An acidic protein surface poses a particular chemical problem: its carboxylates are well solvated, and a binder must replace the water it displaces with suitable partners. The site considered here, on a DUF695 domain-containing protein from a Hyphomicrobiaceae bacterium, combined such groups with exposed strand backbone and a few nonpolar side chains. The binder was a 90-residue helical minibinder. All structures and binding outcomes were predicted, with no experimental affinity measurements behind them.

Target sequence: MSTDWTHQLVIQFDDESGTALDDVIEFEDELMELLDGVAEVEGHDTGTGTASIIILTDRPKKLWERLEPIVEEADSKGLQPVAAAFCEIEDDEYEVLWPSDFEGEFSMM

Starting binder sequence: HPSRRMRRILEEIKREIREFAEALIRLLRRLKAEGASIRRLRRTASNRIDELWEAILRAPYGLDRENIAEVAAAKQKARKKVFRVIRALQ

This is the structural model for those sequences.
């Protein structure tokens, strides 16, 4: 009902070591509390050497502007954020918002 | 270029992913009927899909990067289906 979000914002973390997922899930829970009523945290996903948090939103660029400092602070706590990107919910072609010098193509895989 | 044996392995993995997604959807519908919250359904789905993916990566299939990308695409497709169901259960 009030869940007709239009876009997904993905925050992706390095997990080459395979040890980051519990910390990513803890951060996911923090985001659920922070974003209550503003956006909807859908869940997390693991790729090949990455772990990502997926957030449903109508305003992904605005949401990222609000979240960027919080994600950068998470880096100081041992999470290794590597990218933020968005697309329409059912789409799979992402636009990268961060970092500004991102190289290559963003992938959930 | 994947060998004939590797193509059979990839098709088996993809089939396992699809069957896993169908079983997970049945579990999520059962949990919802038993009163589970949407937050619980999302966490259950994310965790189960992570476990599947880790099991695929640990198995001694000998997958190269292209094989892994093909399997990852199948996993992403299954994940989209699962979360579409969860959104419909809200």

The binder met the target through its second and third helices. Each variant was built on the baseline, the best design up to that point, and compared with it. All mutations were in the binder.

In Trp53Tyr/Lys75Arg, the original tryptophan lay against target Thr46 and Gly47 and hydrogen-bonded to the Gly47 backbone, while the lysine bound target Asp45 and the Thr46 backbone. The variant was predicted to associate far less readily than the baseline. Arg75 kept the lysine's contacts, but Tyr53 retained only a new hydrogen bond to target Thr48, suggesting that the broad indole suited this loop better.

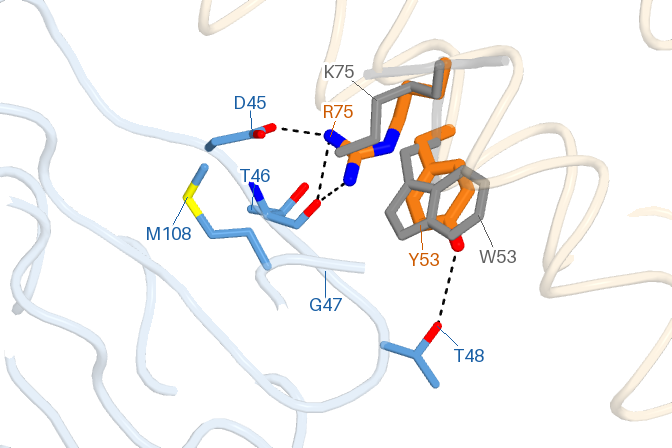
Trp53Tyr/Lys75Arg near target Asp45, Thr46, Gly47 and Thr48, with old side chains gray, new ones orange and target residues blue. Each close-up shows one of several predicted models, with close polar atoms joined by dashes; a bond that most other predictions lack is treated as absent in the text.

His1Arg/Ser46Ala changed a terminal residue with no steady contact and a serine that touched target His44 and hydrogen-bonded to its backbone. It was computed to perform like the baseline. Arg1 remained unengaged and Ala46 still rested on His44, so the hydroxyl appeared dispensable.

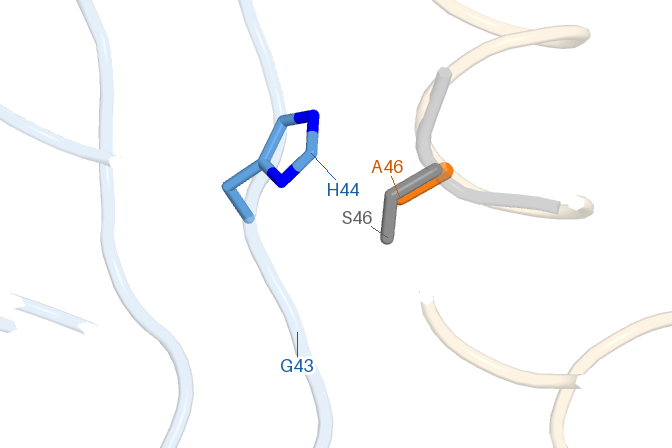
Ser46Ala beside target Gly43 and His44.

Arg42Asn/Asn47Asp replaced a second-helix arginine, which formed a salt bridge with target Glu40 and lay against Glu42, and an asparagine bonded to target His44. The pair was a predicted gain for binding and became the baseline. Asn42 hydrogen-bonded to Glu40 and still touched Glu42, and Asp47 kept the His44 bond, although binder Gln90 lost its bond to Glu40. A shorter side chain may have cost less to immobilize, or a carboxylate may have suited the histidine better; the effects were not separated.

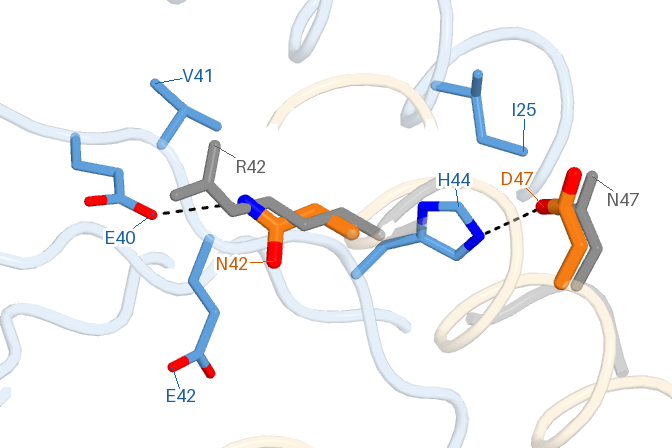
Arg42Asn/Asn47Asp with target Glu40, Glu42 and His44.

Ala73Thr/Arg79Phe altered the third helix, where the alanine grazed target Met109 and the arginine bridged target Glu42 and Asp45 while bonding to the His44 backbone. The predicted binding outlook was strongly negative. No reliable pose emerged, plausibly because a phenyl ring could supply neither the charge nor the hydrogen bonds of the arginine.

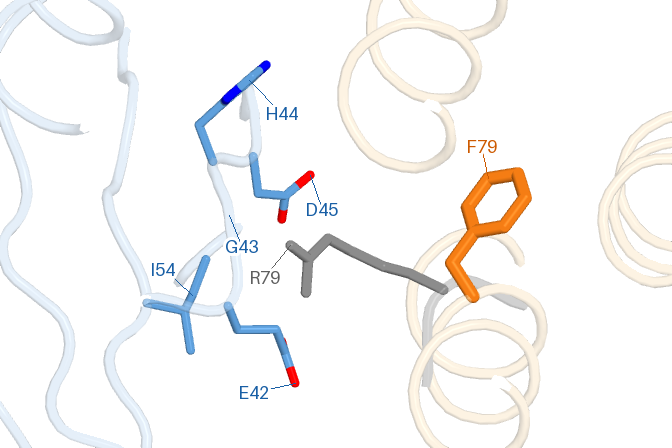
Arg79Phe, overlaid on the earlier design's pose, near target Glu42, His44 and Asp45.

Arg39His/Arg87Ser exchanged two arginines, the first contacting target Met32 and Glu33, the second paired with target Glu42 and Glu90. Association was predicted to be much weaker. His39 merely leaned on Met32 and Ser87 had no steady partner, so lost charge pairing was the likely cause.

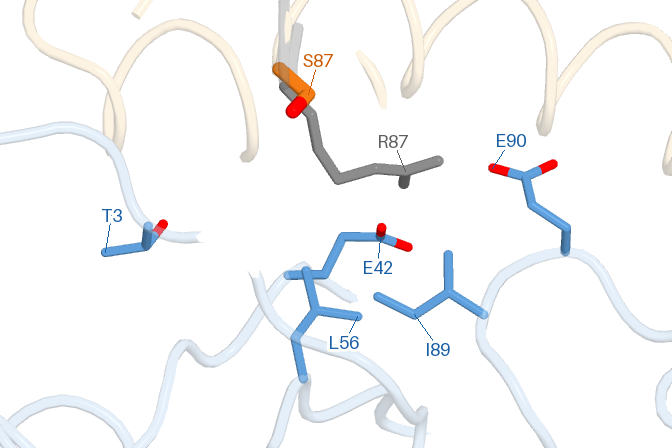
Arg87Ser near target Glu42 and Glu90.

In Phe83His/Ala88Tyr, the phenylalanine had covered target Glu42, whereas the alanine made no lasting contact. The variant fell far short of the baseline in the prediction. His83 still touched Glu42 and Tyr88 found no partner; binder Arg79 lost its bond to the target His44 backbone, while binder Gln90 regained Glu40. These modest shifts did not readily explain so large an effect.

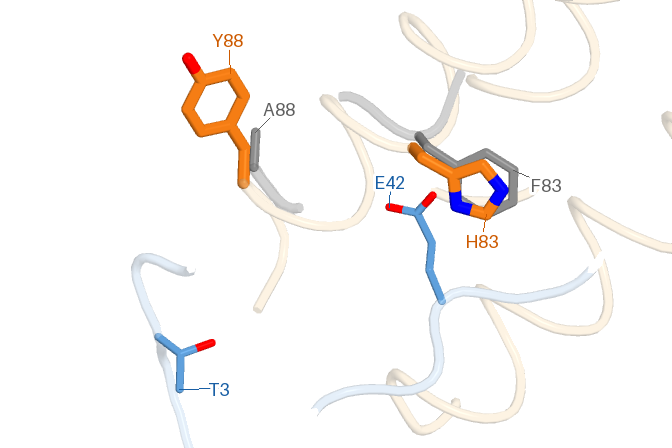
Phe83His/Ala88Tyr near target Thr3 and Glu42.

Arg84Gln/Arg87Lys changed two arginines paired with target Glu90, of which Arg87 also reached target Glu42. This was a predicted loss for binding. Gln84 hydrogen-bonded to Glu90, while Lys87 turned to target Glu40, Glu42 and Leu56. Glu90 was left without a salt bridge, which may have outweighed the new contacts.

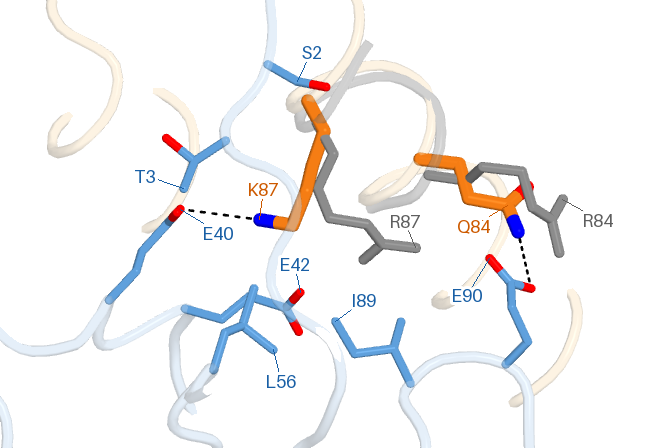
Arg84Gln/Arg87Lys with target Glu40, Glu42, Leu56 and Glu90.

Asp50Ser/Glu54Leu replaced two second-helix carboxylates. The aspartate touched target Leu21 and bonded to His44 and Thr46, but lay near the like-charged target Asp45; the glutamate had no steady partner. The computed outlook was positive, and both mutations entered the baseline. Ser50 kept a hydrogen bond to target Thr46, and Leu54 settled against the same residue. Relief of repulsion and added nonpolar contact probably compensated for the bonds given up.

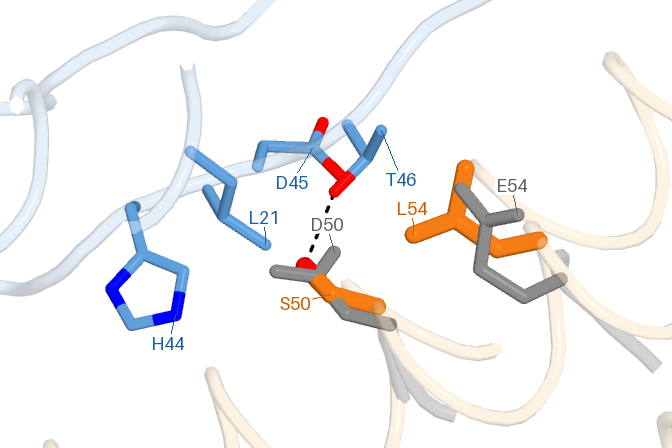
Asp50Ser/Glu54Leu with target Leu21, His44, Asp45 and Thr46.

Ser50Leu/Phe83Asn replaced that serine, bonded to target Thr46, and the ring over target Glu42. The variant was predicted to associate much less readily, and it yielded no dependable pose. Leucine may have crowded a polar site, while asparagine offered less covering surface; either could have been responsible.

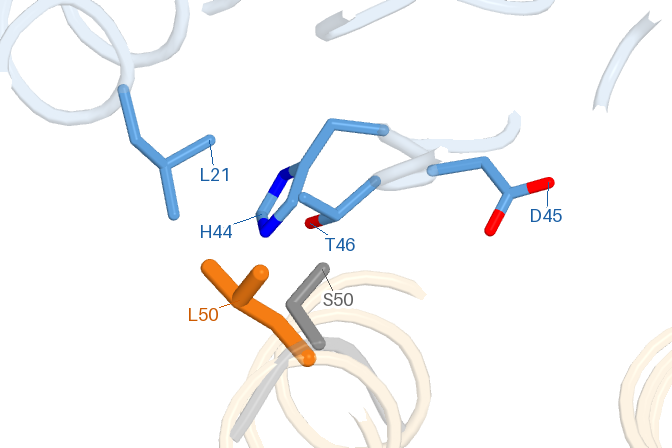
Ser50Leu, overlaid on the earlier design's pose, near target His44, Asp45 and Thr46.

Arg43Gln/Leu57Val altered an arginine paired with Glu28 and Asp29 on a target helix, and a leucine that brushed target Gly47. By prediction, it underperformed the baseline. Gln43 only skimmed target Asp29 and Met32, and Val57 lost contact. A new bond from binder Gln90 to target Thr3 apparently could not replace the salt bridges.

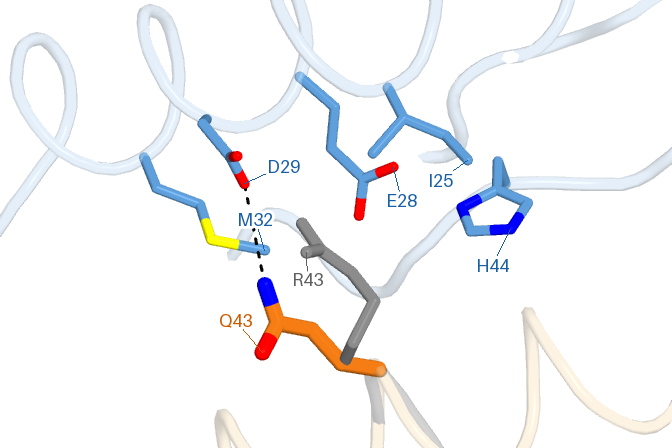
Arg43Gln near target Glu28, Asp29 and Met32.

Arg43Met/Leu54Tyr changed the same partner of target Glu28 and Asp29, together with the leucine on target Thr46. The result was a modelled loss for binding. Met43 lay against target Glu28 and Met32, while Tyr54 touched target Leu21 and Thr46 and bonded to Asp15. The added packing seemed a poor substitute for positive charge.

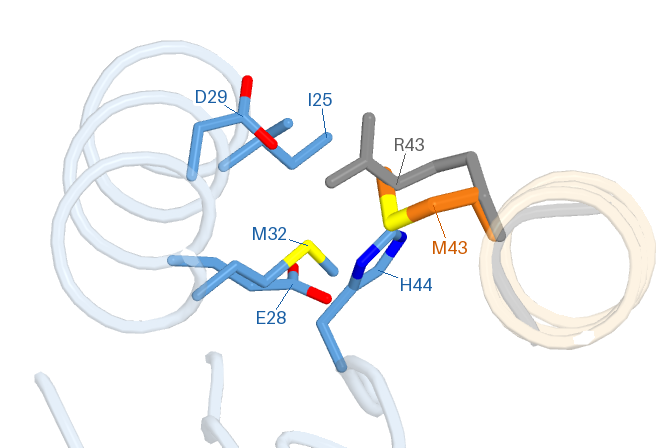
Arg43Met near target Glu28, Asp29 and Met32.

Arg43Asn/Leu54Tyr again replaced the arginine at target Glu28 and Asp29 and the leucine at Thr46. Its predicted outlook was strongly negative. Tyr54 behaved as before, but Asn43 scarcely reached target Glu28 and Met32; binder Asn42 gained a bond to the target Glu42 backbone. Since only position 43 differed from the preceding variant, methionine was evidently better tolerated than asparagine, perhaps for its reach and helix propensity.

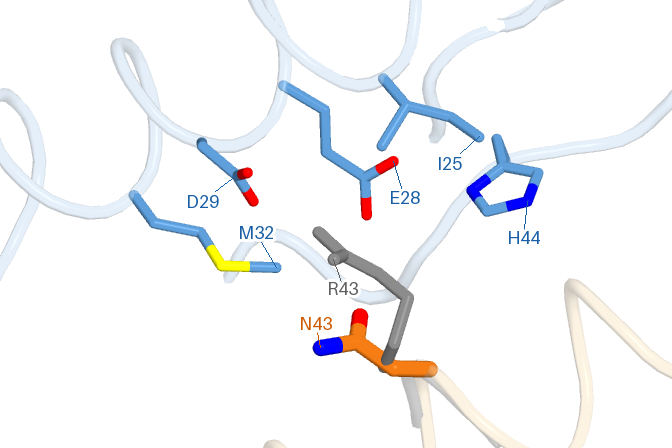
Arg43Asn near target Glu28, Asp29 and Met32.

In Ser46Thr/Ala69Val, the serine had bonded to the target His44 backbone and the alanine had grazed target Met109. The variant was expected to associate less readily than the baseline. Val69 remained peripheral, while the new threonine pressed on target Gly43 and His44 without that bond. Binder Asp47 and Ser50 also lost their hydrogen bonds, although Trp53 and Gln76 gained contacts. Because alanine had been tolerated here, crowding by the branched side chain seemed likelier than the missing backbone bond.

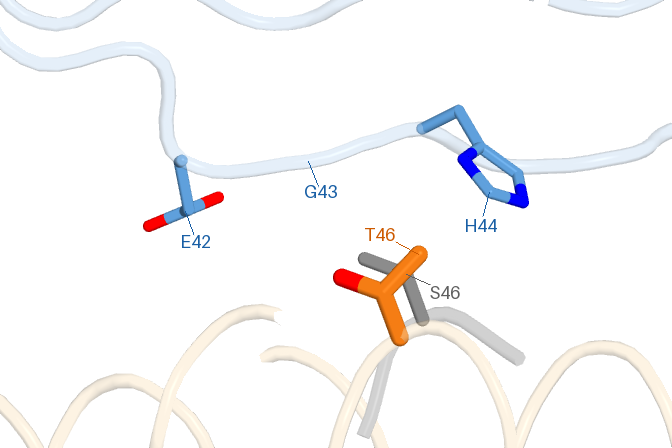
Ser46Thr beside target Gly43 and His44.

Trp53Arg/Arg58Lys replaced the indole on target Thr46 and Gly47, and an arginine just within reach of target Gly18. Its computed performance was far below the baseline. Arg53 still lay on the loop, bonding to target Thr48 and the Thr46 backbone, while Lys58 made no steady contact. Binder Ser50 and Arg79 lost hydrogen bonds. As with tyrosine, the bond to the target Gly47 backbone disappeared, again suggesting a specific fit for tryptophan.

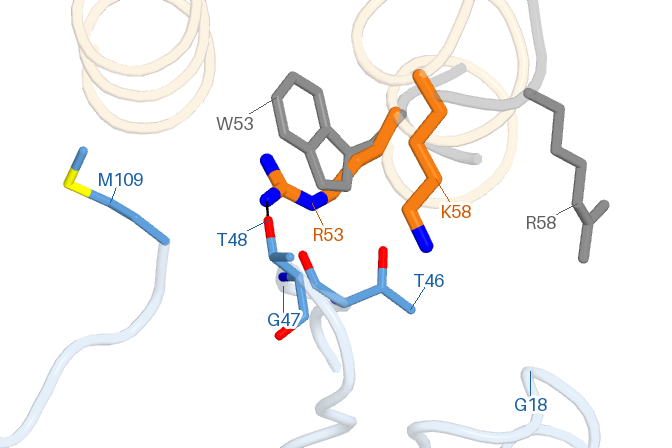
Trp53Arg/Arg58Lys near target Gly18, Thr46, Gly47 and Thr48.

Asn42Ser/Leu54Gln changed the amide bonded to target Glu40 and the leucine resting on target Thr46. The pair was a predicted loss for binding. Ser42 and Gln54 made only glancing contact with target Glu42 and Thr46, respectively; serine was probably too short to reach Glu40.

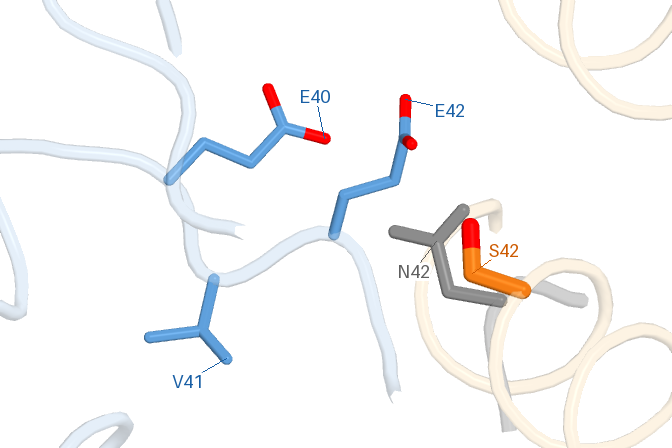
Asn42Ser near target Glu40 and Glu42.

Leu54His/Ala69Val again varied the leucine on target Thr46 and the alanine at the edge of target Met109. The modelled outlook was neutral, and the baseline was retained. His54 brushed target Leu21 and Thr46, and Val69 stayed marginal. Close packing at position 54 thus seemed optional, and the tolerance of Val69 pointed toward Ser46Thr in the earlier loss.

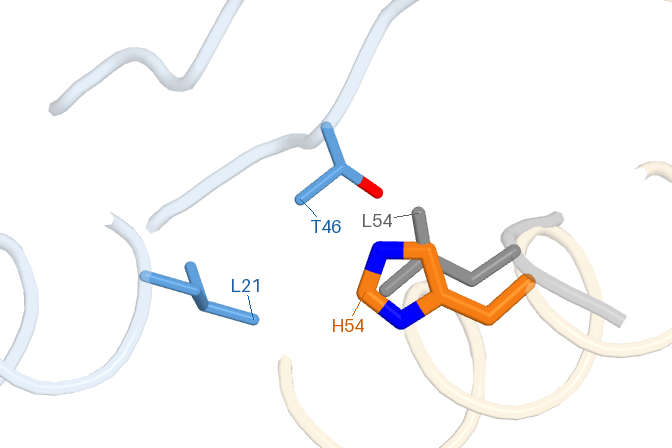
Leu54His near target Leu21 and Thr46.

Asn42Lys/Ser50Asp replaced the hydrogen-bonding partners of target Glu40 and Thr46. The variant was predicted to associate less readily. Lys42 paired with Glu40 and bonded to the target Val41 backbone, and Asp50 recovered bonds to target His44 and Thr46. However, the aspartate again approached target Asp45, which lost its bond to binder Gln76. Repulsion may have outweighed the added contacts, although the lysine could also have contributed.

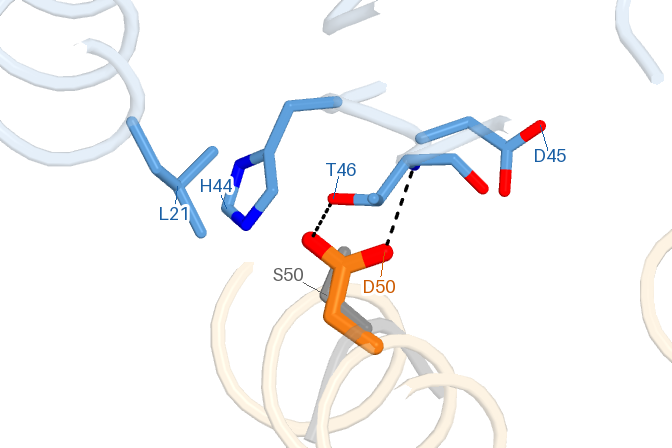
Ser50Asp with target His44, Asp45 and Thr46.

Arg39Gln/Ala69Pro altered an arginine that now bound target Asp36 and the Met32 backbone, and the alanine near target Met109. It was predicted to perform like the baseline, which stayed in place. Gln39 simply rested on Met32, and Pro69 remained marginal. The charge at position 39 therefore seemed expendable, making Arg87Ser the likelier, though unproven, source of the loss with Arg39His/Arg87Ser.

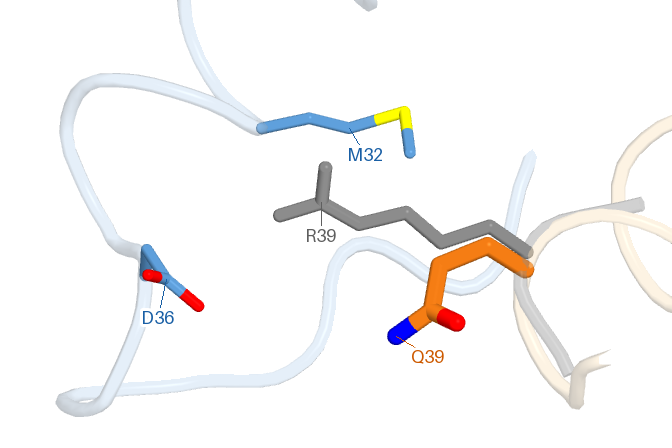
Arg39Gln near target Met32 and Asp36.

Lys75Asp/Arg84Gln changed the lysine bound to target Asp45 and the Thr46 backbone, and an arginine paired with target Glu90. This was a large predicted loss for binding, with no credible pose. Arg84Gln had earlier been compatible with a defined complex, so placing a carboxylate against Asp45 was probably the greater disruption.

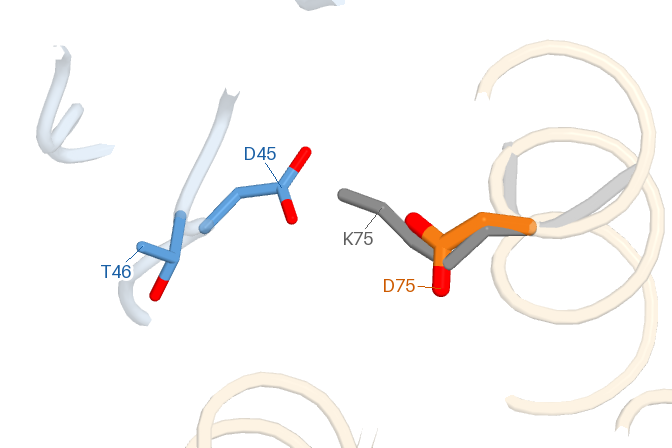
Lys75Asp, overlaid on the earlier design's pose, near target Asp45 and Thr46.

The best design carried Arg42Asn/Asn47Asp/Asp50Ser/Glu54Leu. It had a confidently modelled interface and was predicted to bind far better than the starting design.

Final binder sequence: HPSRRMRRILEEIKREIREFAEALIRLLRRLKAEGASIRRLNRTASDRISELWLAILRAPYGLDRENIAEVAAAKQKARKKVFRVIRALQ

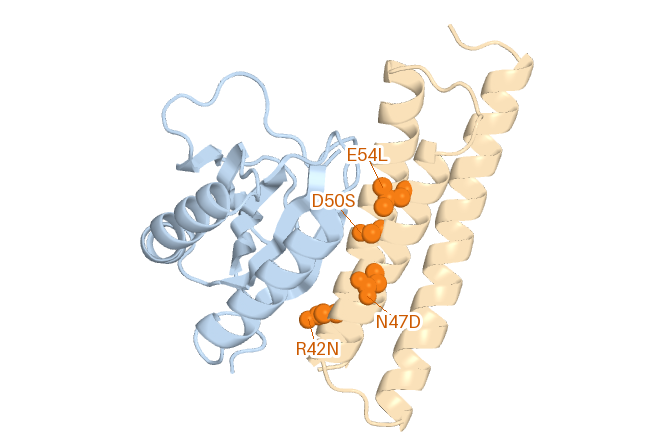
The final complex, with the target pale blue, the binder pale orange and side chains differing from the start as orange spheres.

Although paired mutations left individual contributions uncertain, the predictions favored positive charge placed directly against particular target carboxylates: binder Arg43 at Glu28 and Asp29, Lys75 at Asp45, Arg79 at Glu42 and Asp45, and Arg84 and Arg87 at Glu90. They also favored keeping binder Trp53 over the target's Thr46 and Gly47, and Phe83 over its Glu42. Along the target strand, compact side chains fared best, with binder Asn42 at Glu40, serine or alanine at position 46 and Asp47 at His44, and Ser50 at Thr46. Binder position 54 accepted leucine or histidine, and positions 39 and 69 allowed some variation. The changes to avoid, on these predictions, were negative charge near target Asp45, added bulk at binder positions 46 and 50, replacement of the two aromatic rings, and removal of the central salt bridges.